Q: My target is a Eubacteriales transcriptional regulator similar to M. xanthus CarD, possibly just one domain: MFEVSDIVAYGVNGVCTVTEITTKRIDKVNVEYYVLSPNATKTAKVFVPVQNEKLVGKMRAVLTKDEIIDLLDNMPKEEEWISNKNIRFETFKNIISEGKSSELLRLIRTLKLHEKQQLKRGKRLHMADERFLKEAEKMVLGEFAYVLNESTDDILNRIVNCA

My starting binder is this nanobody: DVQLVESGGGLVQPGGSLRLSCAASGRIFDILFTGWFRQAPGKEREFIGAINRRVPFIYYALSEYGRFTISRDNSKNTLYLQMNSLRPEDTAVYYCAAIRSLAGFDPEDFDYWGQGTLVTVSS

The two are predicted to dock like this:
Amino acid sequence: MFEVSDIVAYGVNGVCTVTEITTKRIDKVNVEYYVLSPNATKTAKVFVPVQNEKLVGKMRAVLTKDEIIDLLDNMPKEEEWISNKNIRFETFKNIISEGKSSELLRLIRTLKLHEKQQLKRGKRLHMADERFLKEAEKMVLGEFAYVLNESTDDILNRIVNCA
Amino acid sequence: DVQLVESGGGLVQPGGSLRLSCAASGRIFDILFTGWFRQAPGKEREFIGAINRRVPFIYYALSEYGRFTISRDNSKNTLYLQMNSLRPEDTAVYYCAAIRSLAGFDPEDFDYWGQGTLVTVSS
């Protein structure tokens, strides 16, 4: 259970503040919401139904500085490109859905390195891969930058270059 | 395929209220979110808000929070936009839109669009 003023990580919305708990009428029933305000942007407020365990279960306290440093220091060294696009897209979809920071970091590095190789050949990432990369970046970079007090570019460099 | 039909637009005086409807039909079970955009003359399309089709998970644009309310009736496959305290700058074509996968809420992210309904707020 979360309270007003709590700082949470919430998927692609990144670091958010719980600004209020309020009730709205949807489908002729009253629904209680956590109202989240993303810290990095004024783009939108996010209304999370309090009684939806799946959606609320994706809300978590931000990682500690030590937890983030440990994740960055222990990233897997192996980078294997999955050539079959159906298998690759299903793999990435599952990683995004599960939301584990370690797997998201791996996904980001894999796609950034492949993007770099494709650019040397005058090519771009497949549109679906680019979408997965952008989603994973939204889920991870804002939180890590916030907690470590670094830029998102610096965090991305650590991910790609195995600091 | 998915078809979206907006209704409820018209002429309204400043300070007034208006409720827009969006009826969805076709293969709607693939839709993840349905929402509202608007486009004022000479401006780009602007996100207003969106609601998940299966659960009442909502995004609202910060600038419209409080005056505009998204609601729906899933038994009628209808999305609503209640607009209160209307101002002349709310004059725009209002579009219903739908997205099959979550990528963002820019106009380019949405897969299906209605033809729009004109709202004019003038004295």

How does it sit?

A: Its CDR2 lies along a target strand, with binder I58 and framework Y60 making backbone hydrogen bonds to target F47 and K45. Binder P56 and F57 cover nearby hydrophobic residues, while CDR3 reaches the target helix carrying R131 and K138. Numbering is sequential along each chain. All structures and binding effects here are computed, not measured.

Q: Is the binder edit I58E harmful or helpful?

A: Harmful, the predictions suggest. I58 rests against target I26 and F47. Glutamate loses that packing and the backbone bond, turning to target Y10 and L55 as the pose shifts. A charge probably suits the hydrophobic patch poorly.

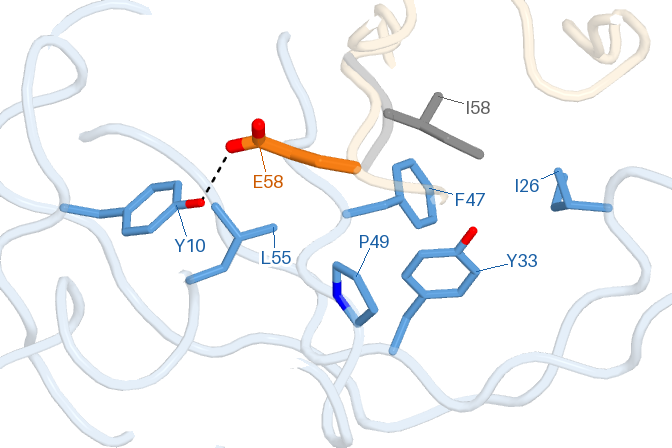
Binder I58E near target Y10, I26 and F47, with the old side chain gray, the new orange and target residues blue. In every panel, a dashed line is a polar contact in that particular model; the text counts only contacts that most of the models share.

Q: My colleague thinks the I58F mutant is predicted to bind more poorly than the start. Is that true?

A: Yes, far more poorly by prediction. It has no reliable placement on the target. Hydrophobicity alone seems insufficient, and a rigid ring may fit badly beside target I26 and F47.

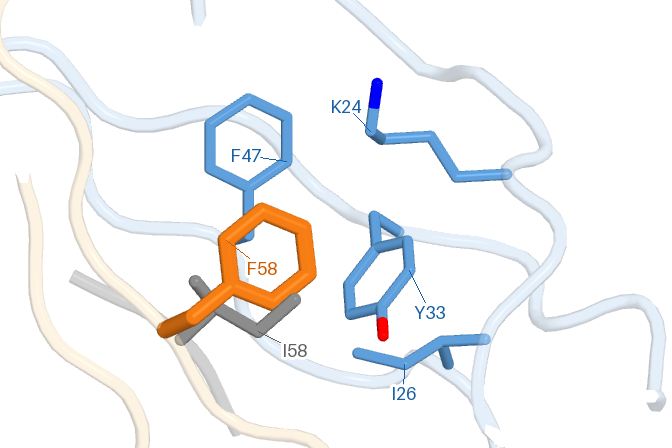
Binder I58F near target I26, Y33 and F47.

Q: With I58Y, L102Y, A103W and D109Y, would you call the binder stronger or weaker?

A: Much weaker in the model, with no dependable pose. Another ring at binder position 58 is a plausible cause, but the CDR3 edits could contribute.

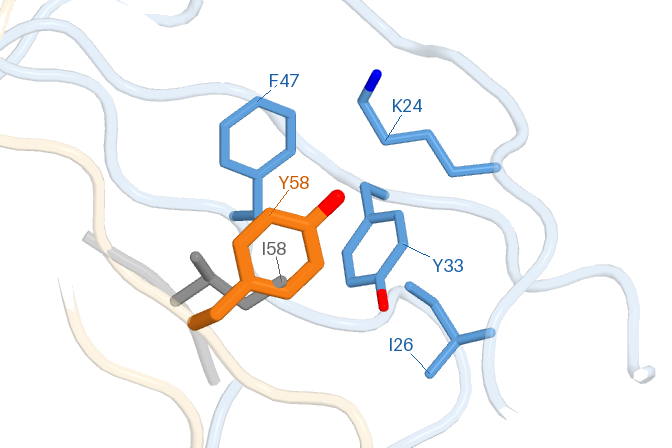
Binder I58Y near target I26, Y33 and F47.

Q: Would the F57R mutant be expected to bind less well?

A: Yes, far weaker binding is predicted. Binder F57 nestles among target Y10, V46, F47, V48, P49 and L55. The mutant's placement is uncertain, perhaps because this greasy surface offers arginine no countercharge.

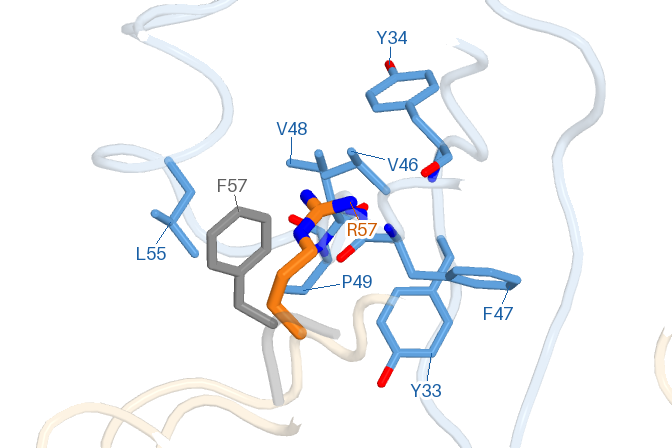
Binder F57R, overlaid on the earlier pose, near target V48, P49 and L55.

Q: Does I51A harm or help?

A: It harms predicted binding greatly, leaving no clear pose. Binder I51 only grazes target I26, so contacts don't explain this. It may support the shape of CDR2.

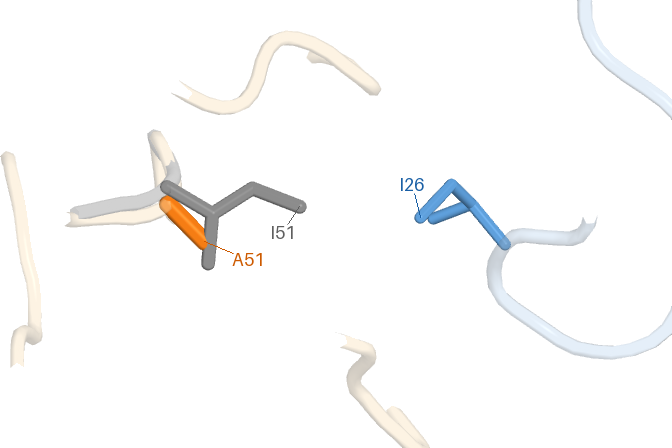
Binder I51A, overlaid on the earlier pose, near target I26.

Q: My colleague expects V55Y to weaken binding. What is your opinion?

A: The prediction agrees. Valine brushes target N52 and L55, and tyrosine only N52. Binder I58 also loses its packing against target I26, so the larger ring may disturb the loop.

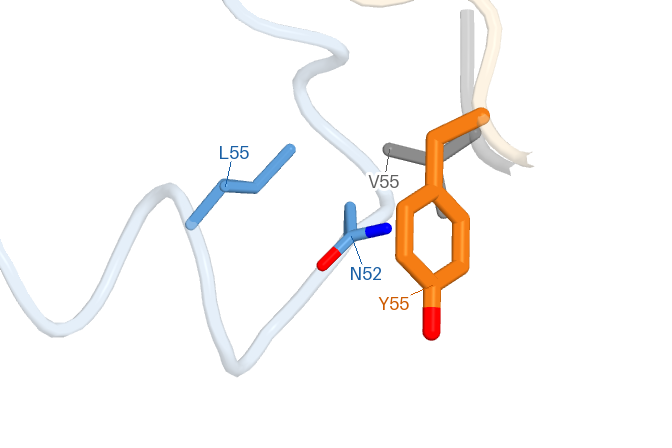
Binder V55Y near target N52 and L55.

Q: Would P56F, F57L, L102F and P107V make a stronger or weaker binder?

A: Far weaker, as modelled, and its position is unresolved. Binder P56 fits against target I26, V31 and P49, with a backbone hydrogen bond to Y33. Replacing it may matter, though no edit is isolated.

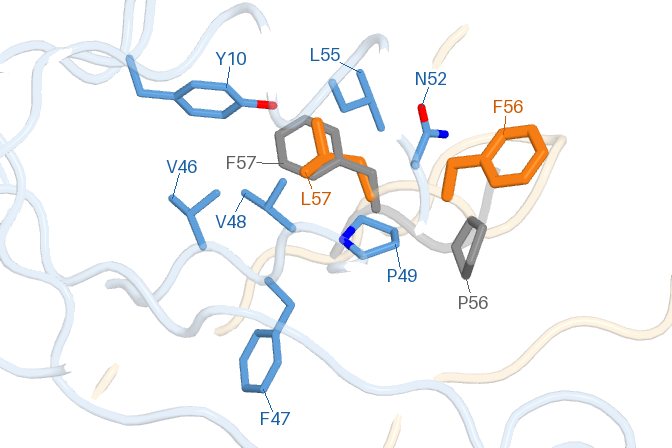
Binder F57L and P56F near target V48, P49 and L55.

Q: Is poorer binding expected from P56D, I58L, L102F and A103S?

A: Yes, much poorer binding is expected, without a trustworthy pose. Aspartate brings charge to the proline's nonpolar seat, which is one possible cause among these edits.

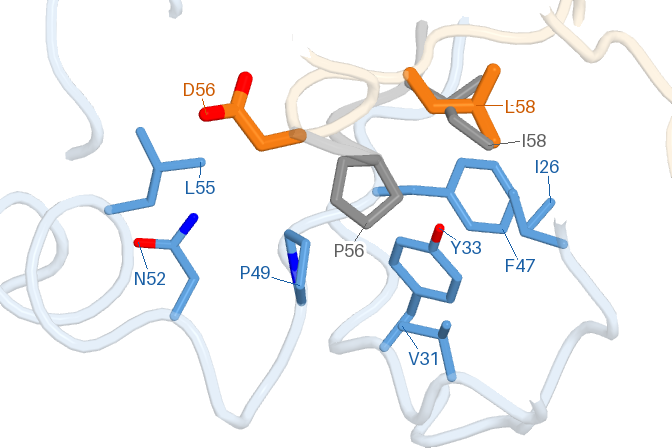
Binder I58L and P56D near target I26, V31 and F47.

Q: Are P56E, I58T, L102Y and D109W harmful or helpful together?

A: Very harmful, by prediction. The new contacts are uncertain, but binder positions 56 and 58 both become more polar, which probably suits target I26 and its neighbours poorly.

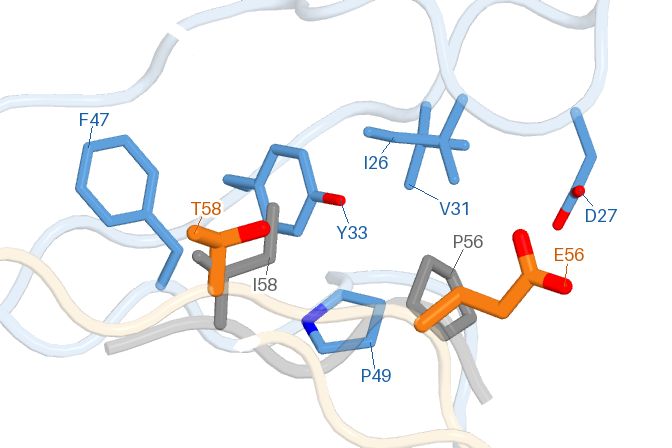
Binder P56E and I58T, overlaid on the earlier pose, near target I26, V31 and F47.

Q: Is it true, as my colleague thinks, that S101W is predicted to bind more poorly than the start?

A: No, it is predicted to bind more strongly. Serine hydrogen-bonds to target R131, whereas tryptophan lies against both R131 and F132. Burying more of that helix plausibly outweighs the lost bond and binder F57's lost contact with target F47. This becomes the best design so far, and S101W carries forward.

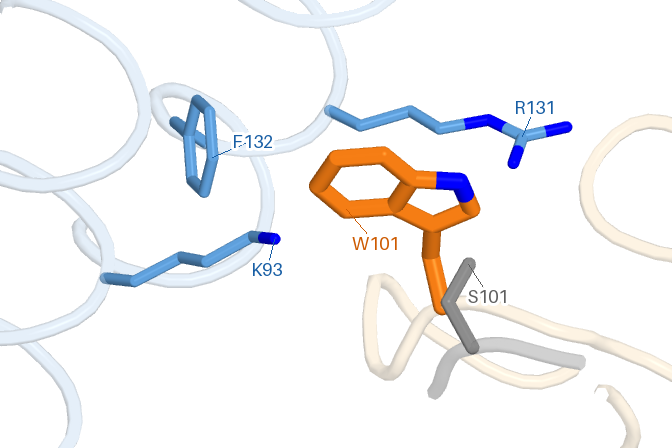
Binder S101W near target R131 and F132.

Q: If F57N, Y59W, G104R and D109S are added, is the result stronger or weaker?

A: Much weaker in the model, with no settled pose. The edits remove binder F57's hydrophobic ring and the charge that now pairs binder D109 with target K134. Either loss could matter.

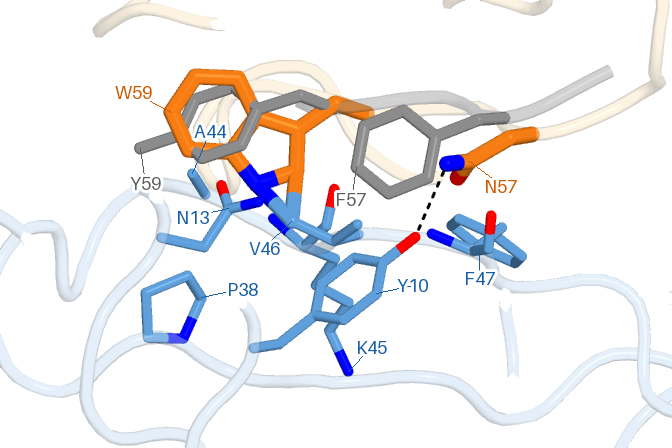
Binder F57N and Y59W near target Y10, N13 and V46.

Q: Would the mutant with I58V, A103I, F105Y and E108D be expected to bind less well than the best design so far?

A: Yes, far weaker binding is expected, and the placement is unclear. Shorter side chains at binder 58 and 108 might fall short of target I26 and K134 respectively, but the effects can't be separated.

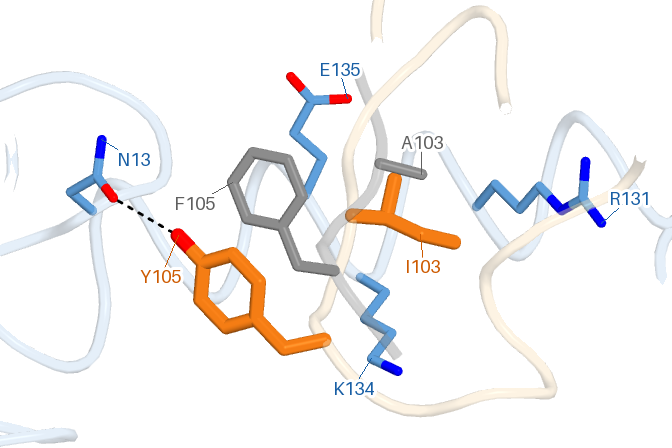
Binder A103I and F105Y near target R131, K134 and E135.

Q: Is P56N alone harmful or helpful?

A: Severely harmful, the model suggests, with no convincing pose. Proline probably both stiffens the loop and supplies a compact nonpolar surface for target I26, V31 and P49.

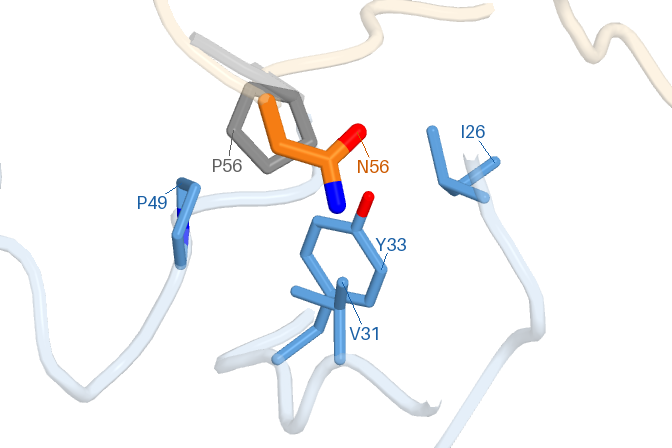
Binder P56N, overlaid on the earlier pose, near target I26, V31 and P49.

Q: My colleague suspects Y59R, L102W, G104D and D109S weaken predicted binding. Do you agree?

A: Yes, weaker binding is predicted. Binder R59 trades packing against target A44 and V46 for a hydrogen bond to N13. Binder W102 gains target R131, F132 and E135, but binder W101 loses R131 and F132, so the tryptophans may compete. The salt bridge to target K134 also goes.

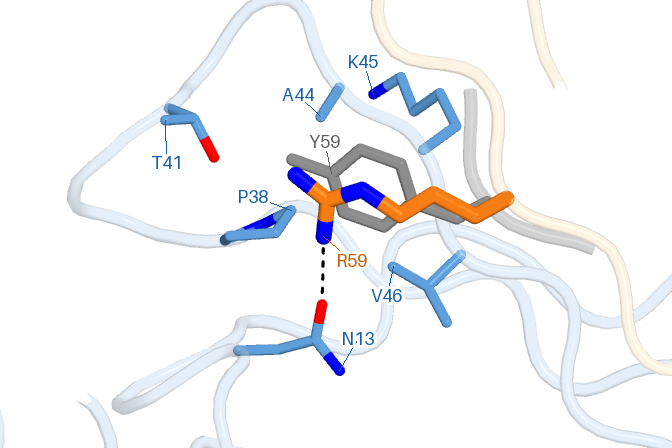
Binder Y59R near target N13, A44 and V46.

Q: Would you call the mutant with F57L, I58L, A103S and F105L stronger or weaker?

A: Stronger, as predicted. Binder L57 keeps target V48, P49 and L55 while giving up Y10 and V46. Binder L58 retains isoleucine's contacts and adds target Y33, while binder S103 and L105 make only glancing contact. Elsewhere, binder Y59 bonds to target N13 and the framework gains packing, though it loses backbone bonds to target T43 and D27.

The leucines may seat CDR2 better, but no edit earns separate credit. Their earlier losses came alongside replacement of binder P56. All four edits carry forward into the best design so far.

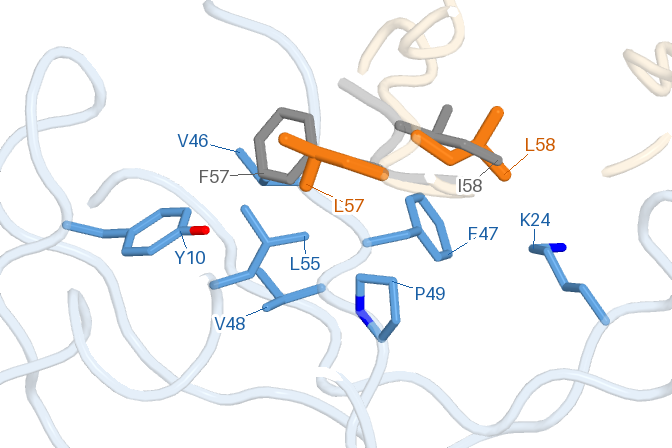
Binder F57L and I58L near target F47, V48 and L55.

Q: Would weaker binding be expected after I51V, L57I, L58Y and D111E?

A: Yes, much weaker binding is predicted. Binder Y58 keeps the backbone bond to target F47 but loses the packing there, and binder I57 swaps target V48 and P49 for Y10. Binder V51 and P56 lose target I26, while binder E111 preserves the salt bridge to target R131. The fit of CDR2 seems the likelier problem.

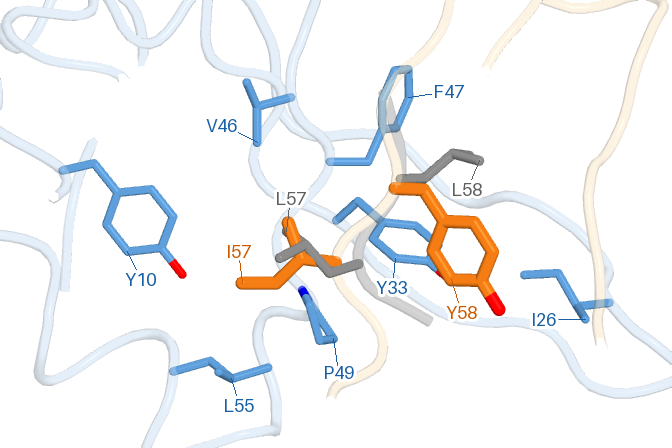
Binder L58Y and L57I near target Y10, I26 and F47.

Q: Are L57N, Y59D, S103N and E108Y harmful or helpful?

A: Very harmful to modelled binding, leaving no reliable pose. Small polar residues at binder 57 and 59 probably cover target V46, V48 and L55 poorly, though the other edits may contribute.

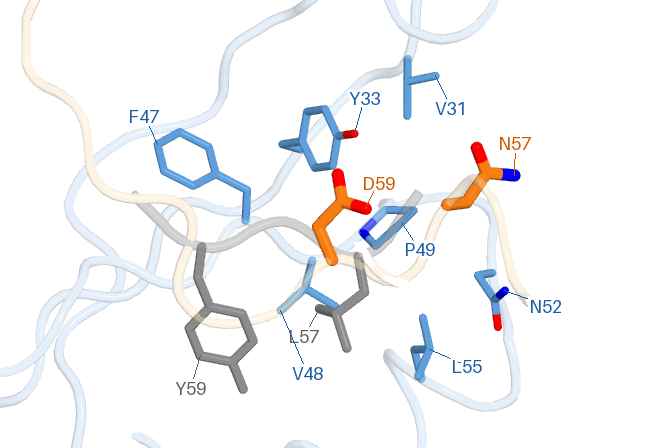
Binder L57N and Y59D, overlaid on the earlier pose, near target V48, P49 and L55.

Q: My colleague thinks the mutant with P56L, L57E, L58P and S103F is predicted to bind more poorly than the best design so far. Is that so?

A: Yes, far more poorly by prediction, with the placement in doubt. Proline at binder 58 lacks the amide hydrogen for strand pairing with target F47, and binder E57 puts charge by a hydrophobic patch. Either could hurt, as could losing binder P56.

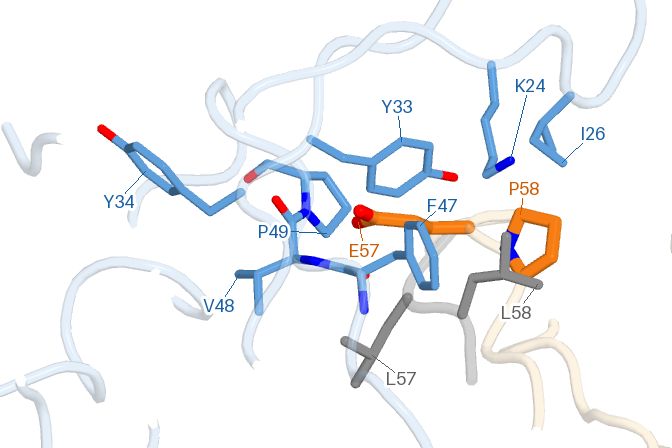
Binder L57E and L58P, overlaid on the earlier pose, near target Y33, F47 and V48.

Q: Which design is best overall?

A: The one carrying F57L, I58L, S101W, A103S and F105L, predicted to bind far better than the start: DVQLVESGGGLVQPGGSLRLSCAASGRIFDILFTGWFRQAPGKEREFIGAINRRVPLLYYALSEYGRFTISRDNSKNTLYLQMNSLRPEDTAVYYCAAIRWLSGLDPEDFDYWGQGTLVTVSS

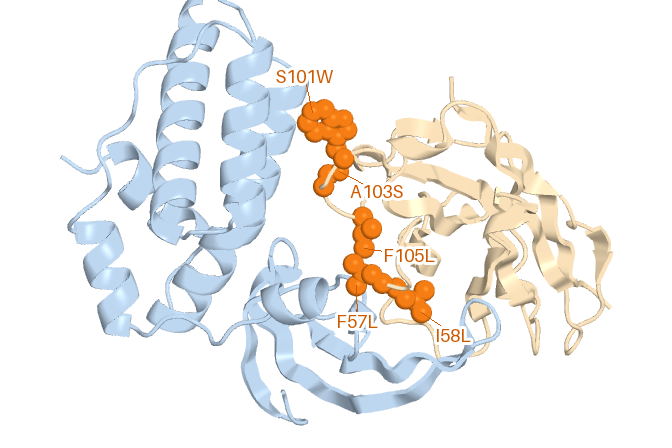
The final complex, with the target pale blue, the binder pale orange and side chains changed from the start as orange spheres.

Q: What does this target want from a binder?

A: The predictions favor a closely fitted hydrophobic CDR2, with binder 58 and Y60 pairing their backbones with target F47 and K45. On the binder, they favor isoleucine at 51, valine at 55, proline at 56, leucines at 57 and 58, and tyrosine at 59, although the leucines and tyrosine are judged only in combinations. In CDR3, they favor tryptophan at 101 against target F132, and the best design has binder D109 and D111 forming salt bridges with target K134 and R131.

They disfavor replacing binder P56, shrinking I51, placing charge at 57 or 58, and putting aromatic rings at 55 or 58. Shape appears to matter as much as hydrophobicity.